Client: The target is an ArsR family transcriptional regulator from Halobacteriaceae.

Target sequence: MTELESDEFYEAHAEYCGICANANRLKVLDLLKSGEAYSVSTIEEKTDIPQSTLSQHLKVMRDQGMLTREREGVRNFYSIADERIVDGIEVIQGVIRDQMNE

Starting binder: SEEAAAEAALAKVDPDLLFGFEQASYDLLKPGGVEKARKEASKFSKEELEGIRIYWTQAKKEDEASPKGISEEQLEEFNLLLSVIEEAIAQK

Here is the predicted structure of the unmutated complex.
Amino acid sequence: MTELESDEFYEAHAEYCGICANANRLKVLDLLKSGEAYSVSTIEEKTDIPQSTLSQHLKVMRDQGMLTREREGVRNFYSIADERIVDGIEVIQGVIRDQMNE
Amino acid sequence: SEEAAAEAALAKVDPDLLFGFEQASYDLLKPGGVEKARKEASKFSKEELEGIRIYWTQAKKEDEASPKGISEEQLEEFNLLLSVIEEAIAQK
Repeated sequence: MTELESDEFYEAHAEYCGICANANRLKVLDLLKSGEAYSVSTIEEKTDIPQSTLSQHLKVMRDQGMLTREREGVRNFYSIADERIVDGIEVIQGVIRDQMNE
Repeated sequence: SEEAAAEAALAKVDPDLLFGFEQASYDLLKPGGVEKARKEASKFSKEELEGIRIYWTQAKKEDEASPKGISEEQLEEFNLLLSVIEEAIAQK
């Protein structure tokens, strides 16, 4: 807590957080925060993100290790790779809600 | 490995087109579902279709070998999906 990490650590941290700097990607994370895995069509339906935009977001988020893709039969499902991501998002959401309410 | 090669086969496929094909594949067993999948498959180049074929062929093989096995419904879906892909390749 009182000690700094390496420069490499902060570079990795900034890169990972950069994935969250997009409203559509935050919507996807918020949808998946329950820990359930959803198909691409379910994510599209629930977030209302256009198909071409959603496909690019899911690829970026998976490539960074933020989402996991698992296949069942001919269908692919996405879920959050680490539940601690959810905890971090919810803390920031609390700050945002407080600011927007007053 | 065969799993790694299957994933790499999709790397050259346009992700927007792949996304549309995957959505159509959800409906393979429903009326009109195969025709939807054919329409989406027609949008790919031959090289893209060959990558998609590799991927889904490996996926079927994995599920057939799994301890759970493959259900009749899943087998039908795989066979319809691969049939659509092969037909589209033949049209190129």

Consultant: Every structure and effect discussed here is computed, and none is measured.

Client: I'm thinking about glycine in place of Ala59 for the binder. Worth it?

Consultant: Probably, yes. A gain in binding is predicted. This helix 4 position keeps its backbone hydrogen bond to target Arg71 but stops packing against it. Losing the methyl may let the binder settle differently, since its Phe19 now reaches target Leu58 and its Glu22 bonds to target Tyr78. This becomes the best design so far.

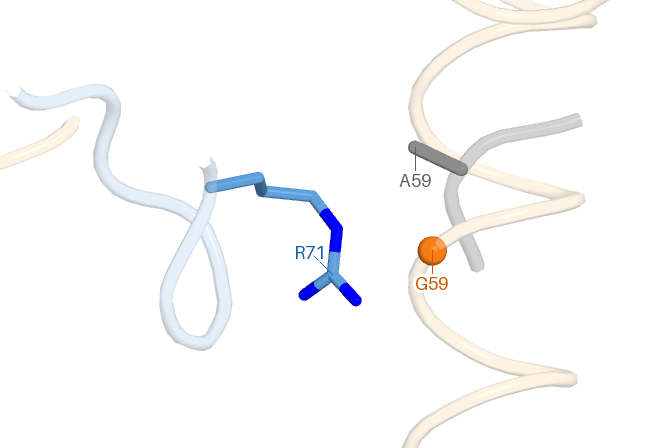
Glycine in place of Ala59 beside Arg71, with the old side chain gray, the new one orange and target residues blue. Throughout, dashed lines are the polar contacts of just the one model drawn; the text goes by what most predictions agree on, which may be fewer bonds.

Client: Leucine in place of Asp63 would impair recognition of the target. True?

Consultant: True, recognition is predicted to suffer badly, with no reliable bound structure. Asp63, on helix 4, forms a salt bridge with target Arg71. Leucine probably leaves that positive charge without an important partner.

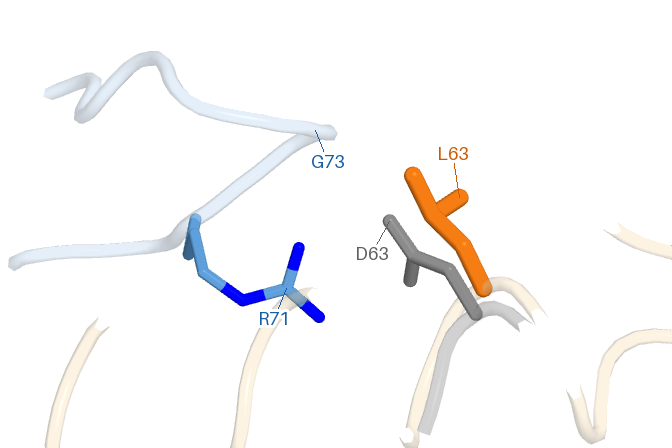
Leucine in place of Asp63, overlaid on the earlier pose, near target Arg71 and Gly73.

Client: Will serine in place of Leu10 let the binder engage the target more strongly?

Consultant: No, less strongly, the prediction says. Either residue at this helix 1 position only grazes target Arg69. With serine, though, binder Phe19, Glu22 and Tyr55 lose contacts, so leucine may help position the binder indirectly.

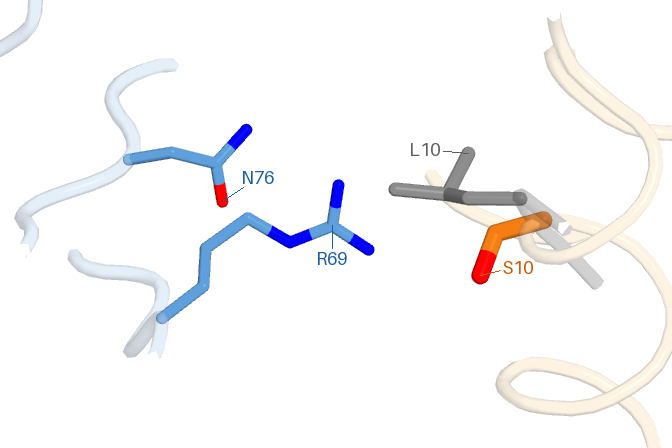
Serine in place of Leu10, with target Arg69 and Asn76.

Client: Say what phenylalanine in place of Leu18, together with proline in place of Glu62, does to the interaction.

Consultant: It is predicted to loosen it greatly, and the binder's placement becomes uncertain. Leu18, on helix 2, only brushes target Arg69, while Glu62, on helix 4, makes a salt bridge with target Arg71. Proline can disrupt a helix and phenylalanine adds bulk, but this step can't separate their effects.

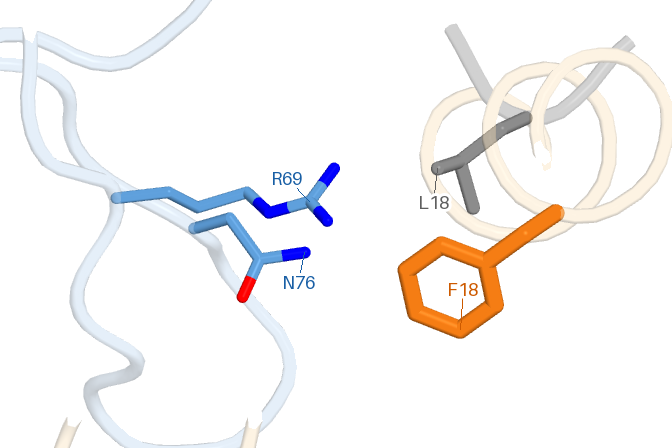
Phenylalanine in place of Leu18, with target Arg69 and Asn76.

Client: Classify the variant with tyrosine in place of Glu62 as affinity-enhancing, affinity-reducing or neutral.

Consultant: Strongly affinity-reducing in the prediction, again without a dependable docked structure. Tyrosine cannot reproduce the salt bridge to target Arg71, and this version of the binder may rely on it.

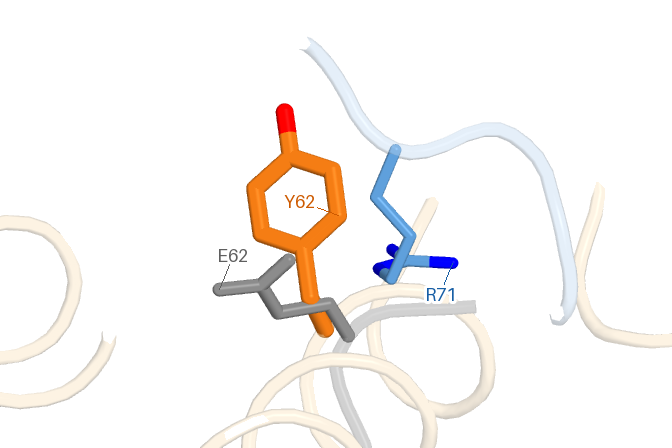
Tyrosine in place of Glu62, beside target Arg71.

Client: Quick question: does asparagine in place of Leu18 make the binder bind better?

Consultant: No, predicted binding stays about the same. The faint contact with target Arg69 disappears and a few others rearrange, suggesting that leucine contributes little here. The best design so far keeps Leu18.

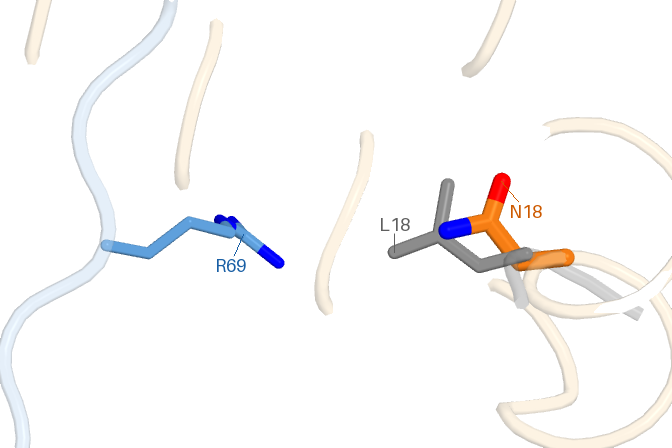
Asparagine in place of Leu18, near target Arg69.

Client: I'm considering lysine in place of Leu81. Worth it?

Consultant: Probably not; binding is predicted to fall sharply, and no trustworthy complex emerges. Leu81, on helix 5, joins binder Phe78 in packing against Val74 in a target loop. Lysine likely spoils that hydrophobic patch while bringing positive charge near target Arg75.

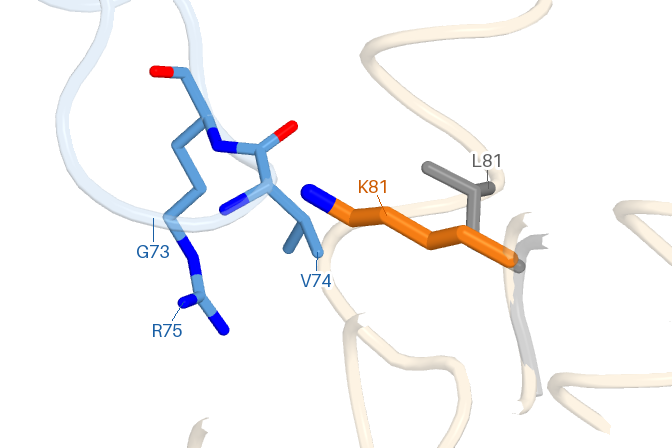
Lysine in place of Leu81, overlaid on the earlier pose, with target Gly73, Val74 and Arg75.

Client: Asparagine in place of Glu7 would impair recognition. True?

Consultant: Not true; predicted recognition stays steady. Glu7, on helix 1, forms a salt bridge with target Arg69, whereas asparagine only skims that residue and target Arg62. The bridge appears dispensable, though Glu7 stays.

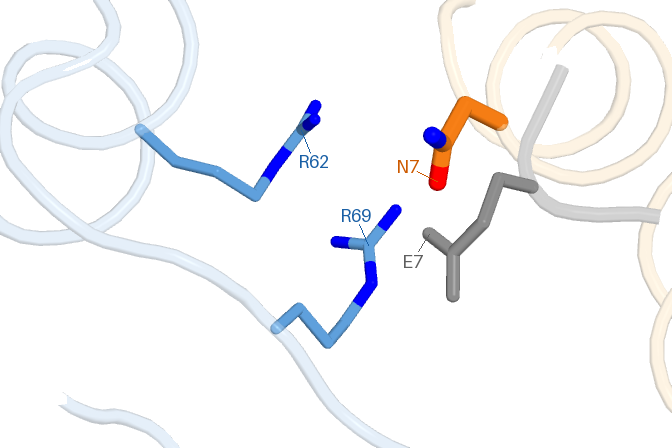
Asparagine in place of Glu7, with target Arg62 and Arg69.

Client: Will lysine in place of Gln23 let the binder engage more strongly?

Consultant: Yes, much more strongly, by prediction. On helix 2, glutamine's hydrogen bond to target Glu44 becomes a salt bridge, and the matched charges plausibly drive the gain. Binder Phe19 also gains packing against Glu44, and binder Glu22 against target Val40 and Tyr78. With Gly59 and Lys23, this is now the best design so far.

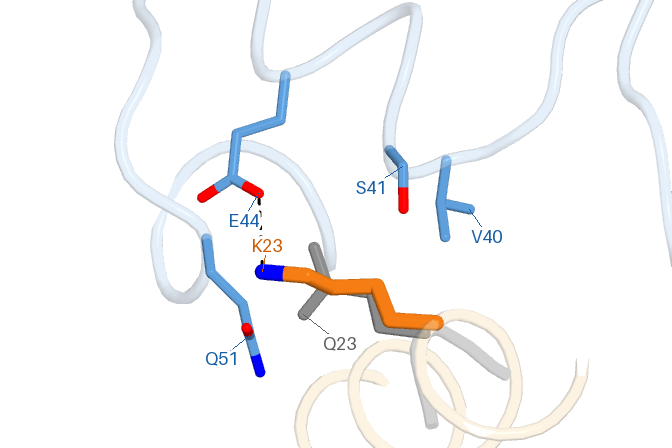
Lysine in place of Gln23, with target Val40, Ser41, Glu44 and Gln51.

Client: What does isoleucine in place of Ala11, with phenylalanine in place of Tyr55, do to the interaction?

Consultant: It loosens it considerably in the model. Phenylalanine on helix 4 still packs against target Arg71 and Asn76, but lacks tyrosine's hydroxyl and its hydrogen bond to Asn76. On helix 1, isoleucine loses alanine's marginal contact with target Lys59. The binder shifts, and its Glu7 and Leu10 lose their hold on target Arg69. Either swap could be responsible.

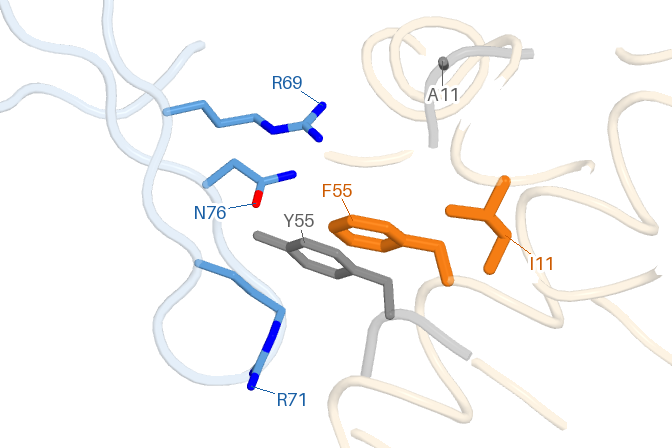
Phenylalanine in place of Tyr55 and isoleucine in place of Ala11, with target Arg69, Arg71 and Asn76.

Client: How would you classify leucine in place of Trp56 combined with alanine in place of Gly59?

Consultant: As markedly affinity-reducing, going by the prediction. Trp56, on helix 4, packs against target Val74 and hydrogen-bonds to its backbone; leucine does neither. Alanine regains packing against target Arg71, but it was the weaker choice earlier, so both swaps may contribute.

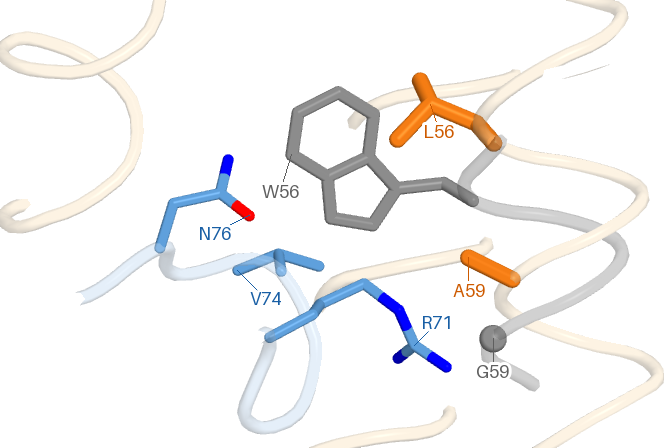
Alanine in place of Gly59 and leucine in place of Trp56, with target Arg71, Val74 and Asn76.

Client: Does glycine in place of Lys23 make it bind better?

Consultant: No, it is expected to bind far worse. The salt bridge to target Glu44 vanishes, leaving only glancing contact with target Val40, Ser41 and Gln51. Glycine's flexibility may also weaken helix 2.

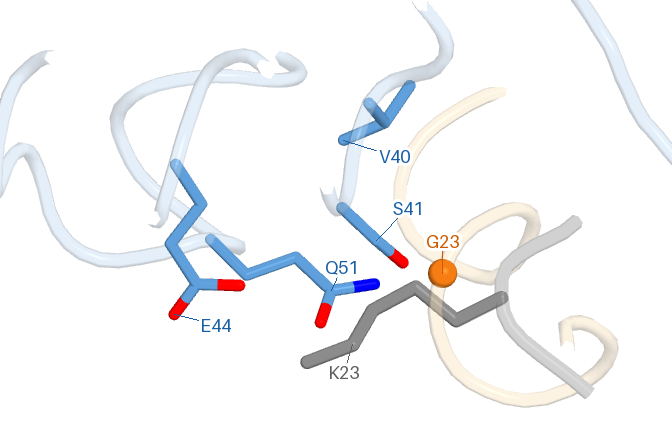
Glycine in place of Lys23, with target Val40, Ser41, Glu44 and Gln51.

Client: I'm thinking about glutamate in place of Leu10. Worth it?

Consultant: Probably not; a drop in binding is predicted. Leucine now packs against target Arg69, and glutamate trades that for a salt bridge, while binder Phe19 and Glu22 lose some packing. Since serine also fares worse, a hydrophobic side chain seems more useful here than a matching charge.

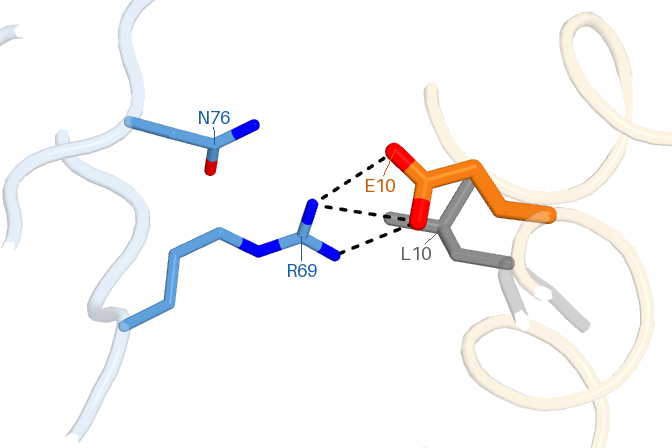
Glutamate in place of Leu10, with target Arg69 and Asn76.

Client: Alanine in place of Glu7 would impair recognition. True?

Consultant: Not true; computed recognition hardly changes, although salt bridges to target Arg62 and Arg69 are lost. That agrees with the asparagine step. Perhaps water competes well for these charges, making the bridges worth little. Glu7 is retained.

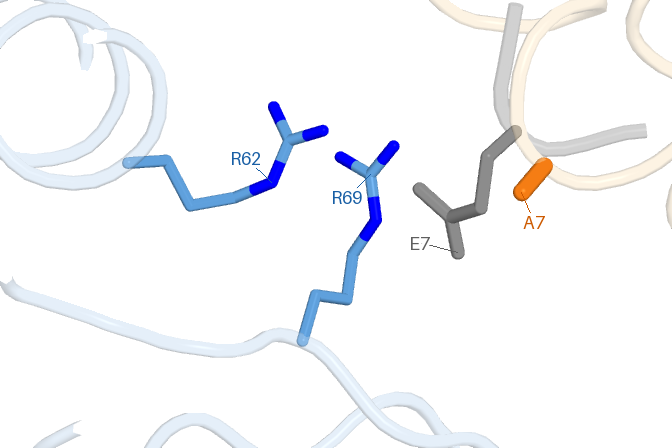
Alanine in place of Glu7, with target Arg62 and Arg69.

Client: Will serine in place of Glu22 give stronger engagement?

Consultant: No, much weaker engagement is predicted. From helix 2, Glu22 hydrogen-bonds to Asn76 and Tyr78 on a target strand, and packs against them and target Val40. Serine seems too short, managing only a light touch on Val40.

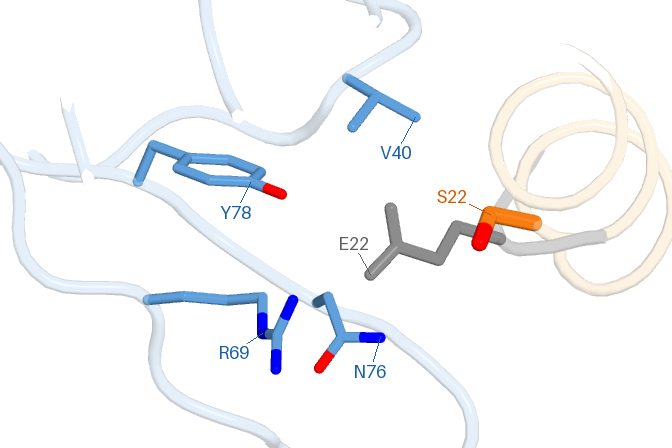
Serine in place of Glu22, with target Val40, Arg69, Asn76 and Tyr78.

Client: Say what methionine in place of Phe19, plus glutamate in place of Tyr26, does to the interaction.

Consultant: The pair, both on helix 2, is predicted to tighten it. Methionine keeps phenylalanine's packing against target Val40, Glu44, Gln51, Leu54 and Ser55, but loses Leu58. Glutamate gives up tyrosine's packing against target Ser39 and Phe77, hydrogen-bonds to target Ser41, and keeps the packing and backbone bond with target Arg75. Binder Ser25 also gains a bond to the backbone of target Val74. Neither swap can take sole credit, and both enter the best design so far.

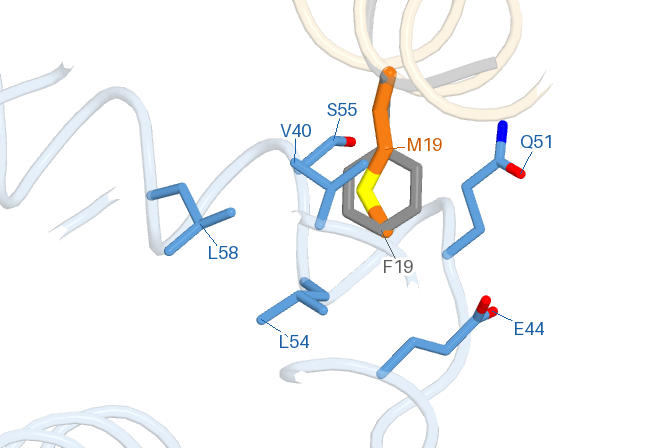
Methionine in place of Phe19, with target Val40, Glu44, Gln51, Leu54, Ser55 and Leu58.

Client: Classify the variant with tryptophan in place of Glu22.

Consultant: Predicted to be heavily affinity-reducing. The ring packs against target Val40, Arg69, Asn76 and Tyr78, but the hydrogen bonds to Asn76 and Tyr78 are gone, and binder Tyr55 and Trp56 lose contacts too. Taken with serine, this suggests the site needs hydrogen-bond acceptors at the right reach, which bulk cannot replace.

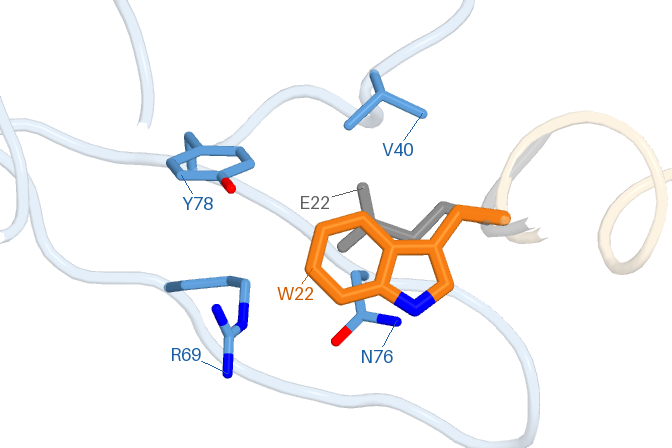
Tryptophan in place of Glu22, with target Val40, Arg69, Asn76 and Tyr78.

Client: Quick question: does phenylalanine in place of Glu26 improve binding?

Consultant: No, binding is modelled as about the same. The hydrogen bond to target Ser41 gives way to packing against target Ser39 and Phe77, while the packing and backbone bond with target Arg75 persist. Polar and aromatic contacts seem to trade evenly here. Glu26 stays.

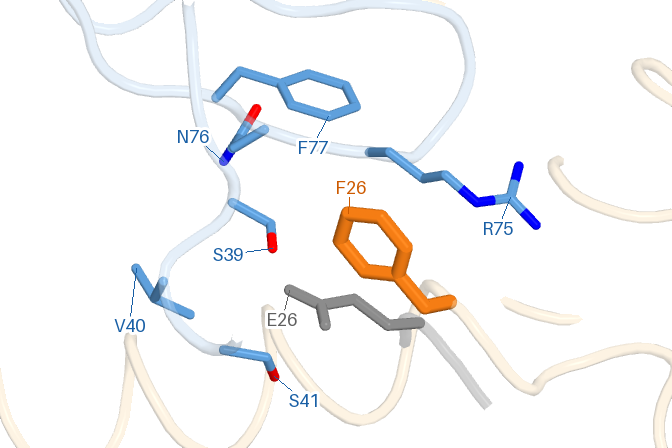
Phenylalanine in place of Glu26, with target Ser39, Ser41, Arg75 and Phe77.

Client: I'm thinking about tyrosine in place of Glu62, this time on the current design. Worth it?

Consultant: Not for binding; no real change is expected. The salt bridge to target Arg71 dwindles to a passing contact, yet this same swap was very damaging earlier. The local contacts don't explain the difference; perhaps the swaps since adopted on helix 2 make the binder less dependent on that bridge. Glu62 stays.

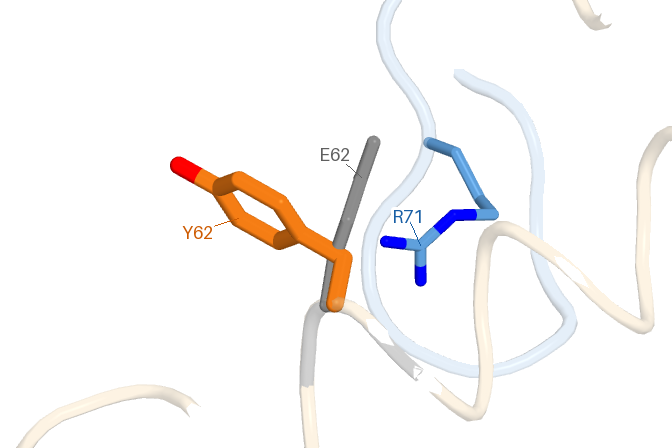
Tyrosine in place of Glu62, next to target Arg71.

Client: Which design is best overall?

Consultant: The one carrying Met19, Lys23, Glu26 and Gly59. It is predicted to bind far better than the starting binder, and its interface is modelled with confidence.

Final sequence: SEEAAAEAALAKVDPDLLMGFEKASEDLLKPGGVEKARKEASKFSKEELEGIRIYWTQGKKEDEASPKGISEEQLEEFNLLLSVIEEAIAQK

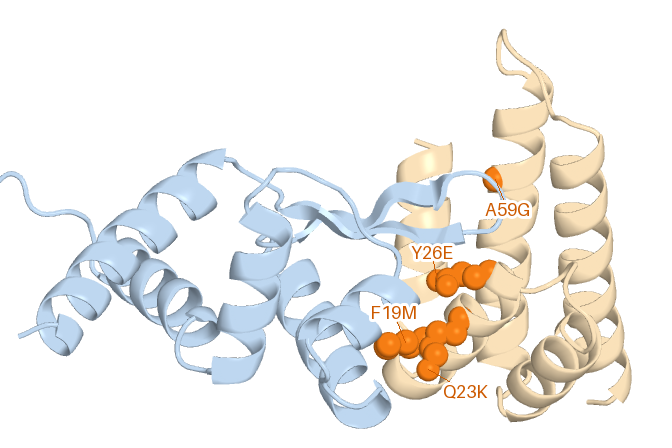
The whole final complex, with the target pale blue, the binder pale orange and side chains that differ from the start as orange spheres.

Client: So what does this target want from a binder?

Consultant: On helix 2, the predictions favor lysine at 23 facing target Glu44, glutamate at 22 bonding to target Asn76 and Tyr78, and a hydrophobic residue at 19 against target Val40 and Leu54. Position 26 accepts glutamate or an aromatic ring.

Around target Arg71, they favor aspartate at binder position 63 and glycine at 59, with glutamate the safer choice at 62. Target Val74 suits hydrophobic neighbors, notably binder Leu81. Binder Tyr55 and Trp56 look worth keeping, though each was changed only alongside another swap. On helix 1, leucine is preferred at 10, while position 7 is tolerant.

The predictions argue against removing the charge at 23 or 63, putting serine or tryptophan at 22, or placing lysine at 81. They also caution against assuming every salt bridge helps: glutamate at 10 forms one and still lowers predicted binding.